Nanobody variants against a nucleoside triphosphate pyrophosphatase

The target was a nucleoside triphosphate pyrophosphatase from Micrococcaceae.

Target sequence: MGSASPGRAAVLKAAGIAFSQQGSHVDEDAVVAAAAAEAQARLTPAAQAQLLAEAKAADVAQTLRSNPTGSRLVLGCDSVFEFEGVAYGKPHTPQAARKRWLSQRGREGVLHSGHCLIDLQTGQKATECVSSTVRFASVTDEELEAYIATGEPLPCAGAFTVDGRAAALIDGIEGDFHAVVGLSPAALRRMLNQLGLPLTLVWPR

Starting nanobody, numbered sequentially rather than by an antibody scheme: QLQLVESGGGLVQAGGSMRLSCAASRNDGVIAMGWHRQAPGKQRELVAKIFIDTIYYADSVKGRFTISRDNTKNTVYLQMNSLKVEDTAVYYCAAFFIFSGQKYWGQGTQVTVSS

Backbone model:
Amino acid sequence: MGSASPGRAAVLKAAGIAFSQQGSHVDEDAVVAAAAAEAQARLTPAAQAQLLAEAKAADVAQTLRSNPTGSRLVLGCDSVFEFEGVAYGKPHTPQAARKRWLSQRGREGVLHSGHCLIDLQTGQKATECVSSTVRFASVTDEELEAYIATGEPLPCAGAFTVDGRAAALIDGIEGDFHAVVGLSPAALRRMLNQLGLPLTLVWPR
Amino acid sequence: QLQLVESGGGLVQAGGSMRLSCAASRNDGVIAMGWHRQAPGKQRELVAKIFIDTIYYADSVKGRFTISRDNTKNTVYLQMNSLKVEDTAVYYCAAFFIFSGQKYWGQGTQVTVSS
């Protein structure tokens, strides 16, 4: 898997999927800028998530072809939070996280998770972007400051951790819960099937 | 380093149909694929392009041409229906390779529409 996300690792582990982690070295801003220039248009938030998922998968695949580990499959993922048509990534700072929440509390956004699965043996790939609506509670100022003080929302797209403390701050999800965490096992199954591979390939004993 | 292999060109009567295909030599790192054409005495122009999930068509081909991509093989297709004599051109496959940040071109395939 081409991701350093603890949330994505937890999703795969809970689903019984065998994996190892390999960080990617993608310059995300440069990739988005180059892609937008080629398209001669601004990328939609969903297209941005899928672009970055594909770039990460391709980078890791190139690394593993140069330094084989015996792994057959590479999975790249990226998540982009859309609010009022604008793409938001990780806030990184308490100030940015607060600004994000003051705008989104009591409202809805869409979490887009891009997926790219590459079979190193055949060179084929499958892709899928999974989009899910997230409805935020009318979080009080006291709750918000306490949440930000934990640091938990800072490394997360949209400044929330649906699998962490924000579980109490989210009123509902329409779509794939695991994709809102950052990776859809259901999408992984569909992508495996597109490549002619069974889900049981990744359910080892 | 990226190579594009086109197929499917040839001679067709006006009103007819033709399908072009193009396969990239690598699946990873190719984020956009599409078709351009160059008619005699004219500059090369975009015909259709798939960029992630976004599809673009030149106005002159909208409703007649359909671009599609095989998600598993980095192969792009151009279905050309209701062909007109003005569609006569050399059709070039193009792909955008993320690692180089550059567009790569195929050798081109001649499409000739006769009345």

All structures and binding outcomes here were predicted by a model, and none was measured.

The first variant, p.Asn27Gln, lengthened a binder CDR1 residue that hydrogen-bonded to the backbone of target Gly123 and, through its own backbone, to target Lys125. Swapping in glutamine left a weaker predicted binder than the start. The model could not place it confidently, perhaps because the extra methylene pushed the amide past its partner.

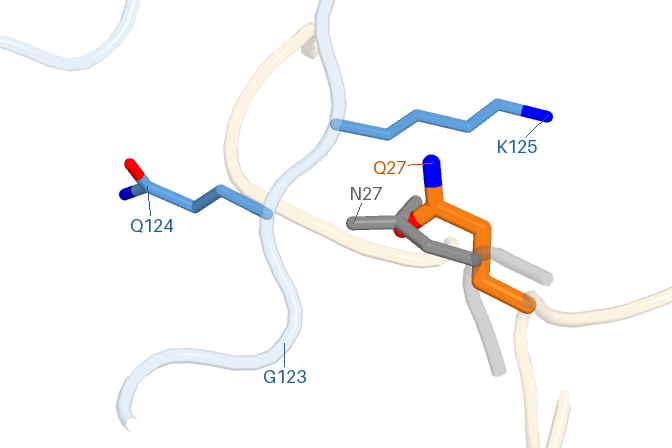
p.Asn27Gln beside target Gly123, Gln124 and Lys125, with the old side chain gray, the new one orange and target residues blue. These views use one predicted model apiece and draw its polar contacts as dashes; the text counts only contacts that most of the models share.

In p.Tyr56Asn/p.Phe99Tyr, binder Tyr56 in CDR2 had made no lasting target contact, while Phe99 in CDR3 had rested against target Ala58 and Asp59. The computed outcome, compared with the start, was a loss. No reliable binding geometry emerged, and neither change could be blamed alone.

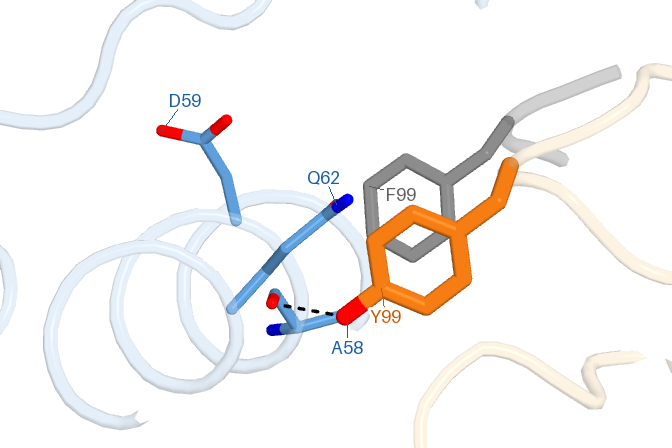
The p.Phe99Tyr change with target Ala58, Asp59 and Gln62.

The change p.Ile31Tyr put an aromatic ring where a CDR1 isoleucine had touched Leu51 on a target helix. The outcome was a predicted loss of binding. The complex was uncertain, but tyrosine may have been too bulky for this hydrophobic contact.

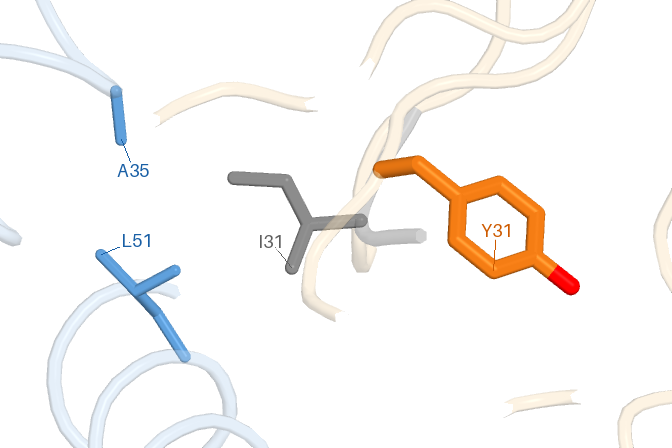
p.Ile31Tyr with target Ala35 and Leu51.

Variant p.Phe51Tyr added a hydroxyl to a CDR2 ring that lay against target Ala35, Glu38, Ala39 and Leu43. This was a loss for modelled binding. No dependable structure resulted, possibly because the largely nonpolar patch could not repay the cost of burying a hydroxyl.

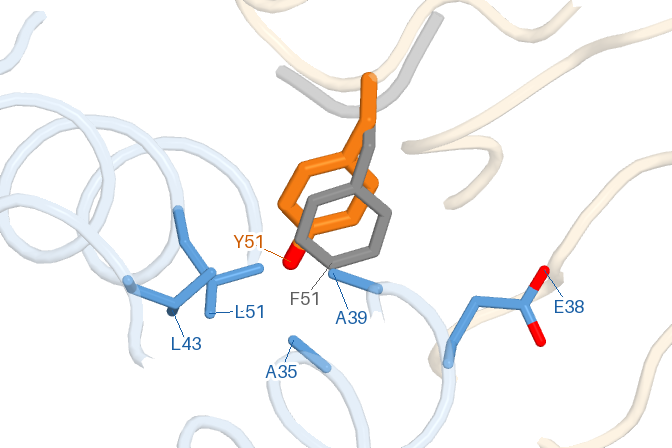
p.Phe51Tyr among target Ala35, Glu38, Ala39, Leu43 and Leu51.

With p.Val30Tyr, a large ring replaced a CDR1 valine whose backbone hydrogen-bonded to target Lys125. Relative to the start, it lowered predicted affinity. The binder's placement was unresolved, and the old backbone contact did not explain a side-chain preference, though the ring may have disturbed the loop.

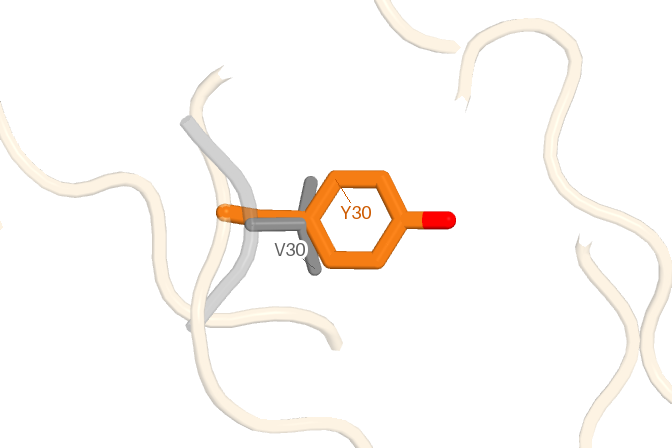
p.Val30Tyr, with no target residue near enough to draw.

Next, p.Asn27Ser shortened the CDR1 residue that bonded to target Gly123 and Lys125. It was expected to lower affinity. No trustworthy contacts could be read, but serine plausibly lacked the reach to meet the Gly123 backbone.

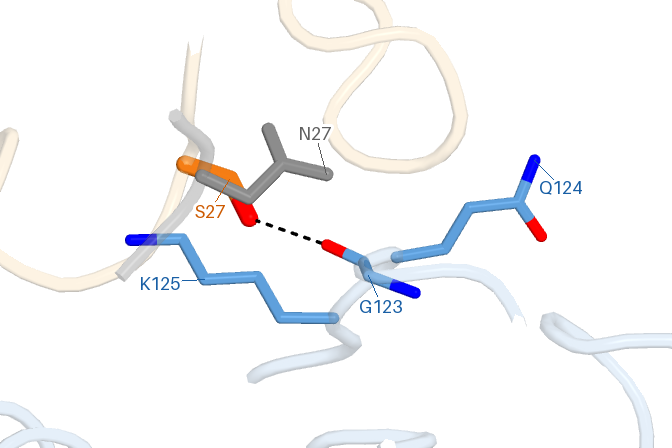
p.Asn27Ser with target Gly123, Gln124 and Lys125.

At the same contact with target Gly123 and Lys125, p.Asn27Asp exchanged the amide for a similarly sized carboxylate. The swap left a weaker binder in the prediction, so the start remained the current lead. The model settled on no clear arrangement. Aspartate's charged side chain cannot donate a hydrogen bond to a backbone carbonyl, so these replacements together suggested a need for a donor of asparagine's length.

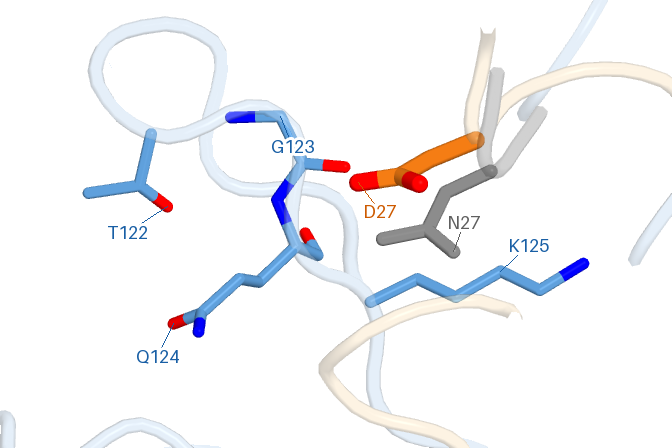
p.Asn27Asp with target Thr122, Gly123, Gln124 and Lys125.

Variant p.Ile52Leu moved the branch point of a CDR2 side chain that touched target Ala47, Gln50 and Leu51. Against the current lead, the predicted outcome was a gain, and the change was carried forward. Binder Leu52 kept target Ala47 and Leu51 but no longer touched Gln50. Its shape probably suited the nonpolar part of this helix better, although the contacts alone did not explain the gain.

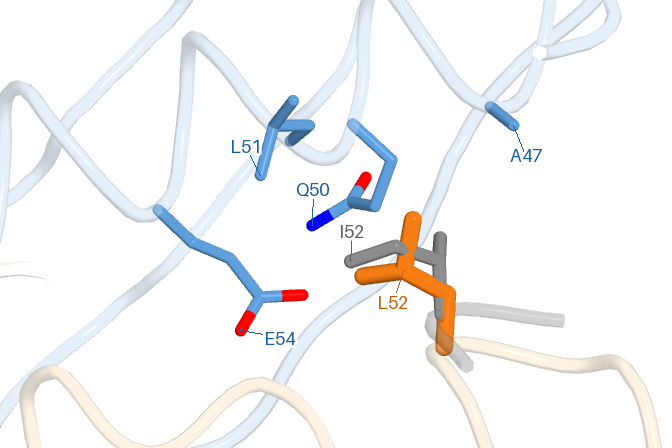
p.Ile52Leu with target Ala47, Gln50, Leu51 and Glu54.

The change p.Phe99Leu removed a CDR3 ring that, in the current lead, sat against target Ala58, Asp59 and Gln62. The outcome was a large gain in predicted binding, and this variant became the current lead. Leucine met the same residues, suggesting that a smaller aliphatic group fitted the helix surface more comfortably than a rigid ring.

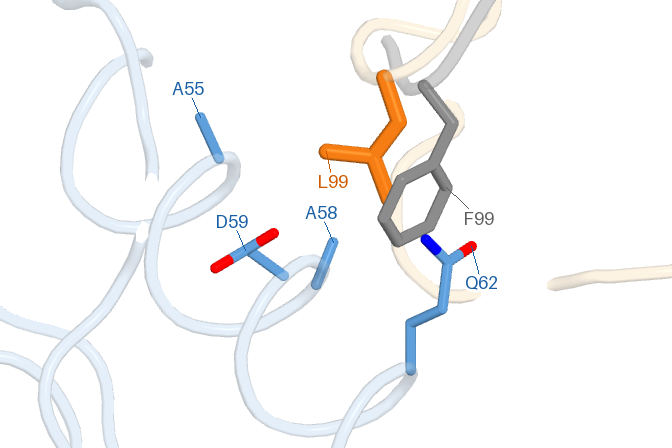
p.Phe99Leu with target Ala55, Ala58, Asp59 and Gln62.

In p.Val30Gln/p.Phe96Arg, binder Val30 had supplied the backbone bond to target Lys125, and Phe96 in CDR3 had covered target Ala34, Ala35 and Glu38. The pair was a loss for computed binding and was dropped. The binder shifted, with Gln30 touching target Val31 and Ala55, Arg96 forming a salt bridge to target Glu38, and Ile98 picking up the ring's former partners. Binder Asp28 lost its salt bridge to target Arg65 and its contact with target Ile118. The new interactions apparently did not make up for these, but the two changes could not be separated.

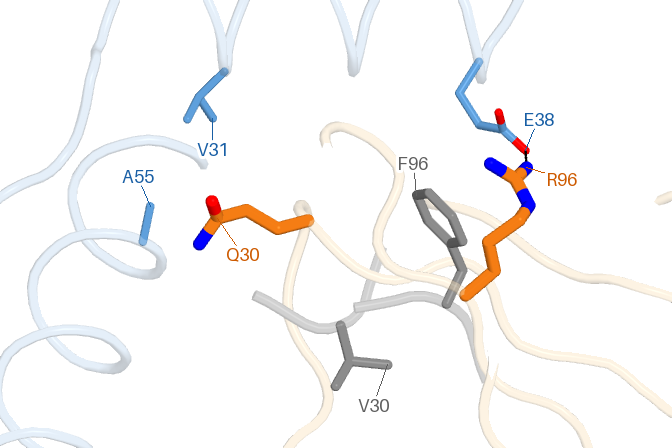
p.Val30Gln/p.Phe96Arg with target Val31, Glu38 and Ala55, the old binder overlaid on the new pose.

Both parts of p.Ile98Val/p.Gly101Lys lay in CDR3, where Ile98 had touched target Val31, Leu51 and Ala55, and Gly101 had no consistent partner. With the current lead as baseline, the pair raised predicted affinity, and both changes were kept. Binder Val98 retained target Val31 and Ala55, while Lys101 lay along target Ala30, Val31 and Ala34. Lysine's methylene chain may have added useful nonpolar contact, though neither change was tested alone.

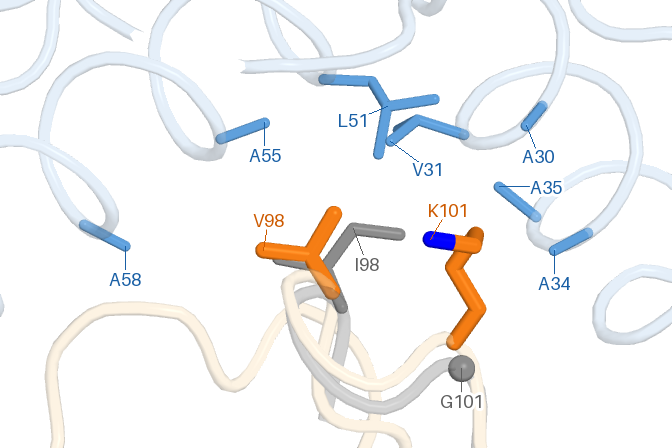
p.Ile98Val/p.Gly101Lys with target residues including Ala30, Val31, Ala34, Leu51 and Ala55.

Variant p.Val30Ala trimmed the CDR1 residue whose backbone bonded to target Lys125. It was expected to lower affinity relative to the current lead. That bond survived, but binder Arg26 lost its hydrogen bonds to target Gln62 and the backbone of target Ala58. Valine may therefore have helped hold the loop in shape.

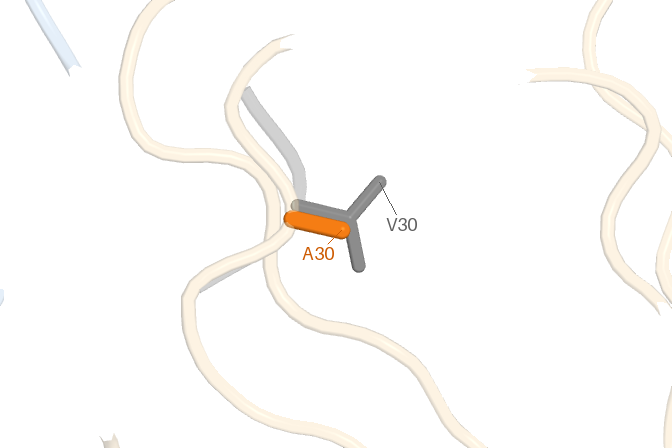
p.Val30Ala, with no target residue within drawing distance.

The change p.Gly29Tyr gave a side chain to a CDR1 position that had only grazed target Ala58. Swapping it in left a far weaker predicted binder. The tyrosine pressed against Ala58, and binder framework residues Asn71 and Thr72 gained contacts along the target's Gly123 to Lys125 strand, but binder Arg26 lost its hydrogen bonds. The loop probably needed glycine's small size or flexibility.

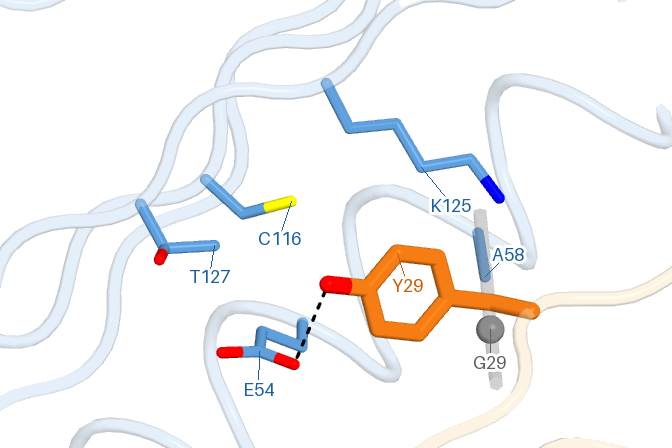
p.Gly29Tyr with target Glu54, Ala58, Cys116, Lys125 and Thr127.

With p.Val30Asp, a negative charge entered the position whose backbone bonded to target Lys125. The modelled outcome against the current lead was a large loss. No credible complex formed in the model. Alongside the tyrosine and alanine results, this suggested that the loop preferred a medium-sized nonpolar residue here.

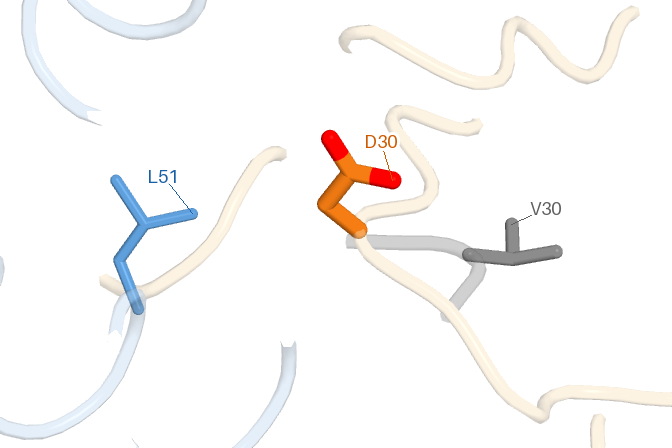
p.Val30Asp with target Leu51.

Variant p.Phe96Thr put a small polar residue in place of the CDR3 ring covering target Ala34, Ala35 and Glu38. The outcome was a large loss of predicted binding. Threonine merely brushed Glu38. Binder Arg26 and Asn27 gained contacts on the target's Gly123 to Lys125 strand, while Arg26 lost its hydrogen bonds and Ile31 parted from target Glu54. The broad ring had likely both buried the alanines and steadied the binder's orientation.

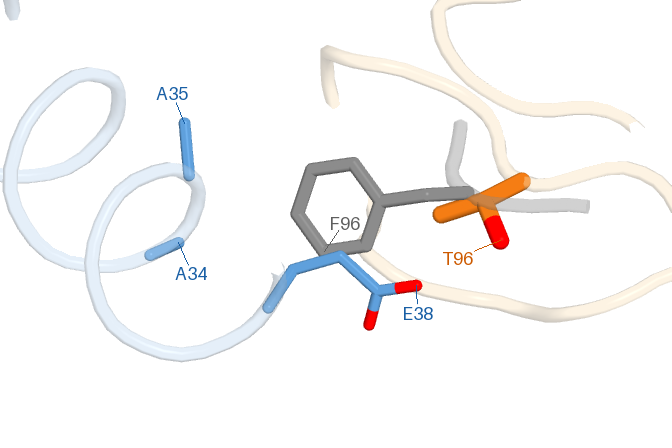
p.Phe96Thr with target Ala34, Ala35 and Glu38.

The change p.Ile31Leu altered the branching of the CDR1 side chain that rested on target Leu51 and Glu54. It was a large loss for computed binding. Leucine touched the same residues and binder Asn27 gained a backbone bond to target Lys125, but binder Arg26 lost its hydrogen bonds and Lys101 left target Val31. Given the earlier tyrosine result, isoleucine's beta-branched shape seemed to matter beyond its hydrophobicity.

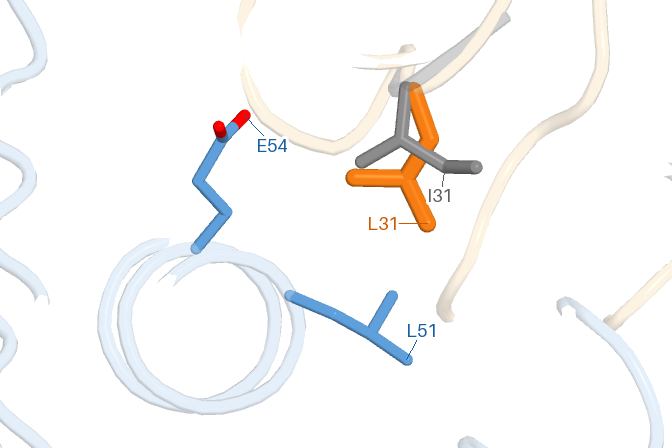
p.Ile31Leu with target Leu51 and Glu54.

The best design overall carried p.Ile52Leu/p.Ile98Val/p.Phe99Leu/p.Gly101Lys. It was predicted to bind far better than the start, with a confidently modelled interface.

Final sequence: QLQLVESGGGLVQAGGSMRLSCAASRNDGVIAMGWHRQAPGKQRELVAKIFLDTIYYADSVKGRFTISRDNTKNTVYLQMNSLKVEDTAVYYCAAFFVLSKQKYWGQGTQVTVSS

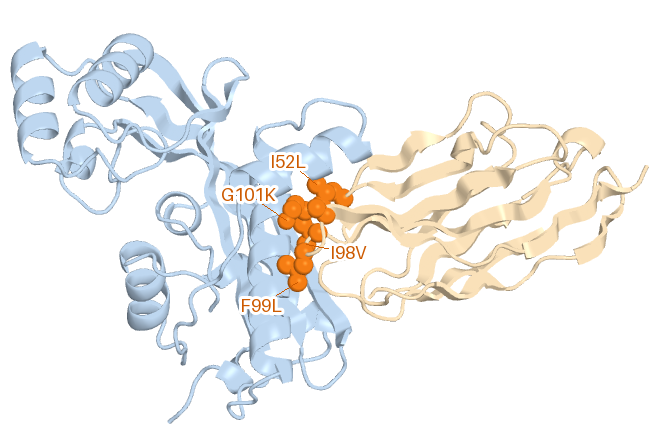
The final complex, with the target pale blue, the binder pale orange and side chains that differ from the start as orange spheres.

Overall, the predictions favored closely fitted nonpolar side chains against the target's alanine-rich helices. On the binder, that meant phenylalanine at 51 and 96 around target Ala35 and Glu38, isoleucine at 31 and leucine at 52 on target Leu51, and especially leucine at 99 against target Ala58, Asp59 and Gln62. Binder Val98 and Lys101, near target Val31, were favored as a pair. Salt bridges from binder Lys49 and Lys103 to target Glu38, and from binder Asp28 to target Arg65, accompanied this packing, although those positions were never varied.

In CDR1, the predictions favored keeping Asn27 beside target Lys125, along with Gly29 and Val30. Several weaker predicted binders had lost the hydrogen bonds from binder Arg26 to target Ala58 and Gln62, which suggested preserving the loop's shape. The predictions argued against tyrosine at binder positions 29, 30, 31 and 51, a different length or charge at 27, a smaller or acidic residue at 30, leucine at 31, and removal of the ring at 96.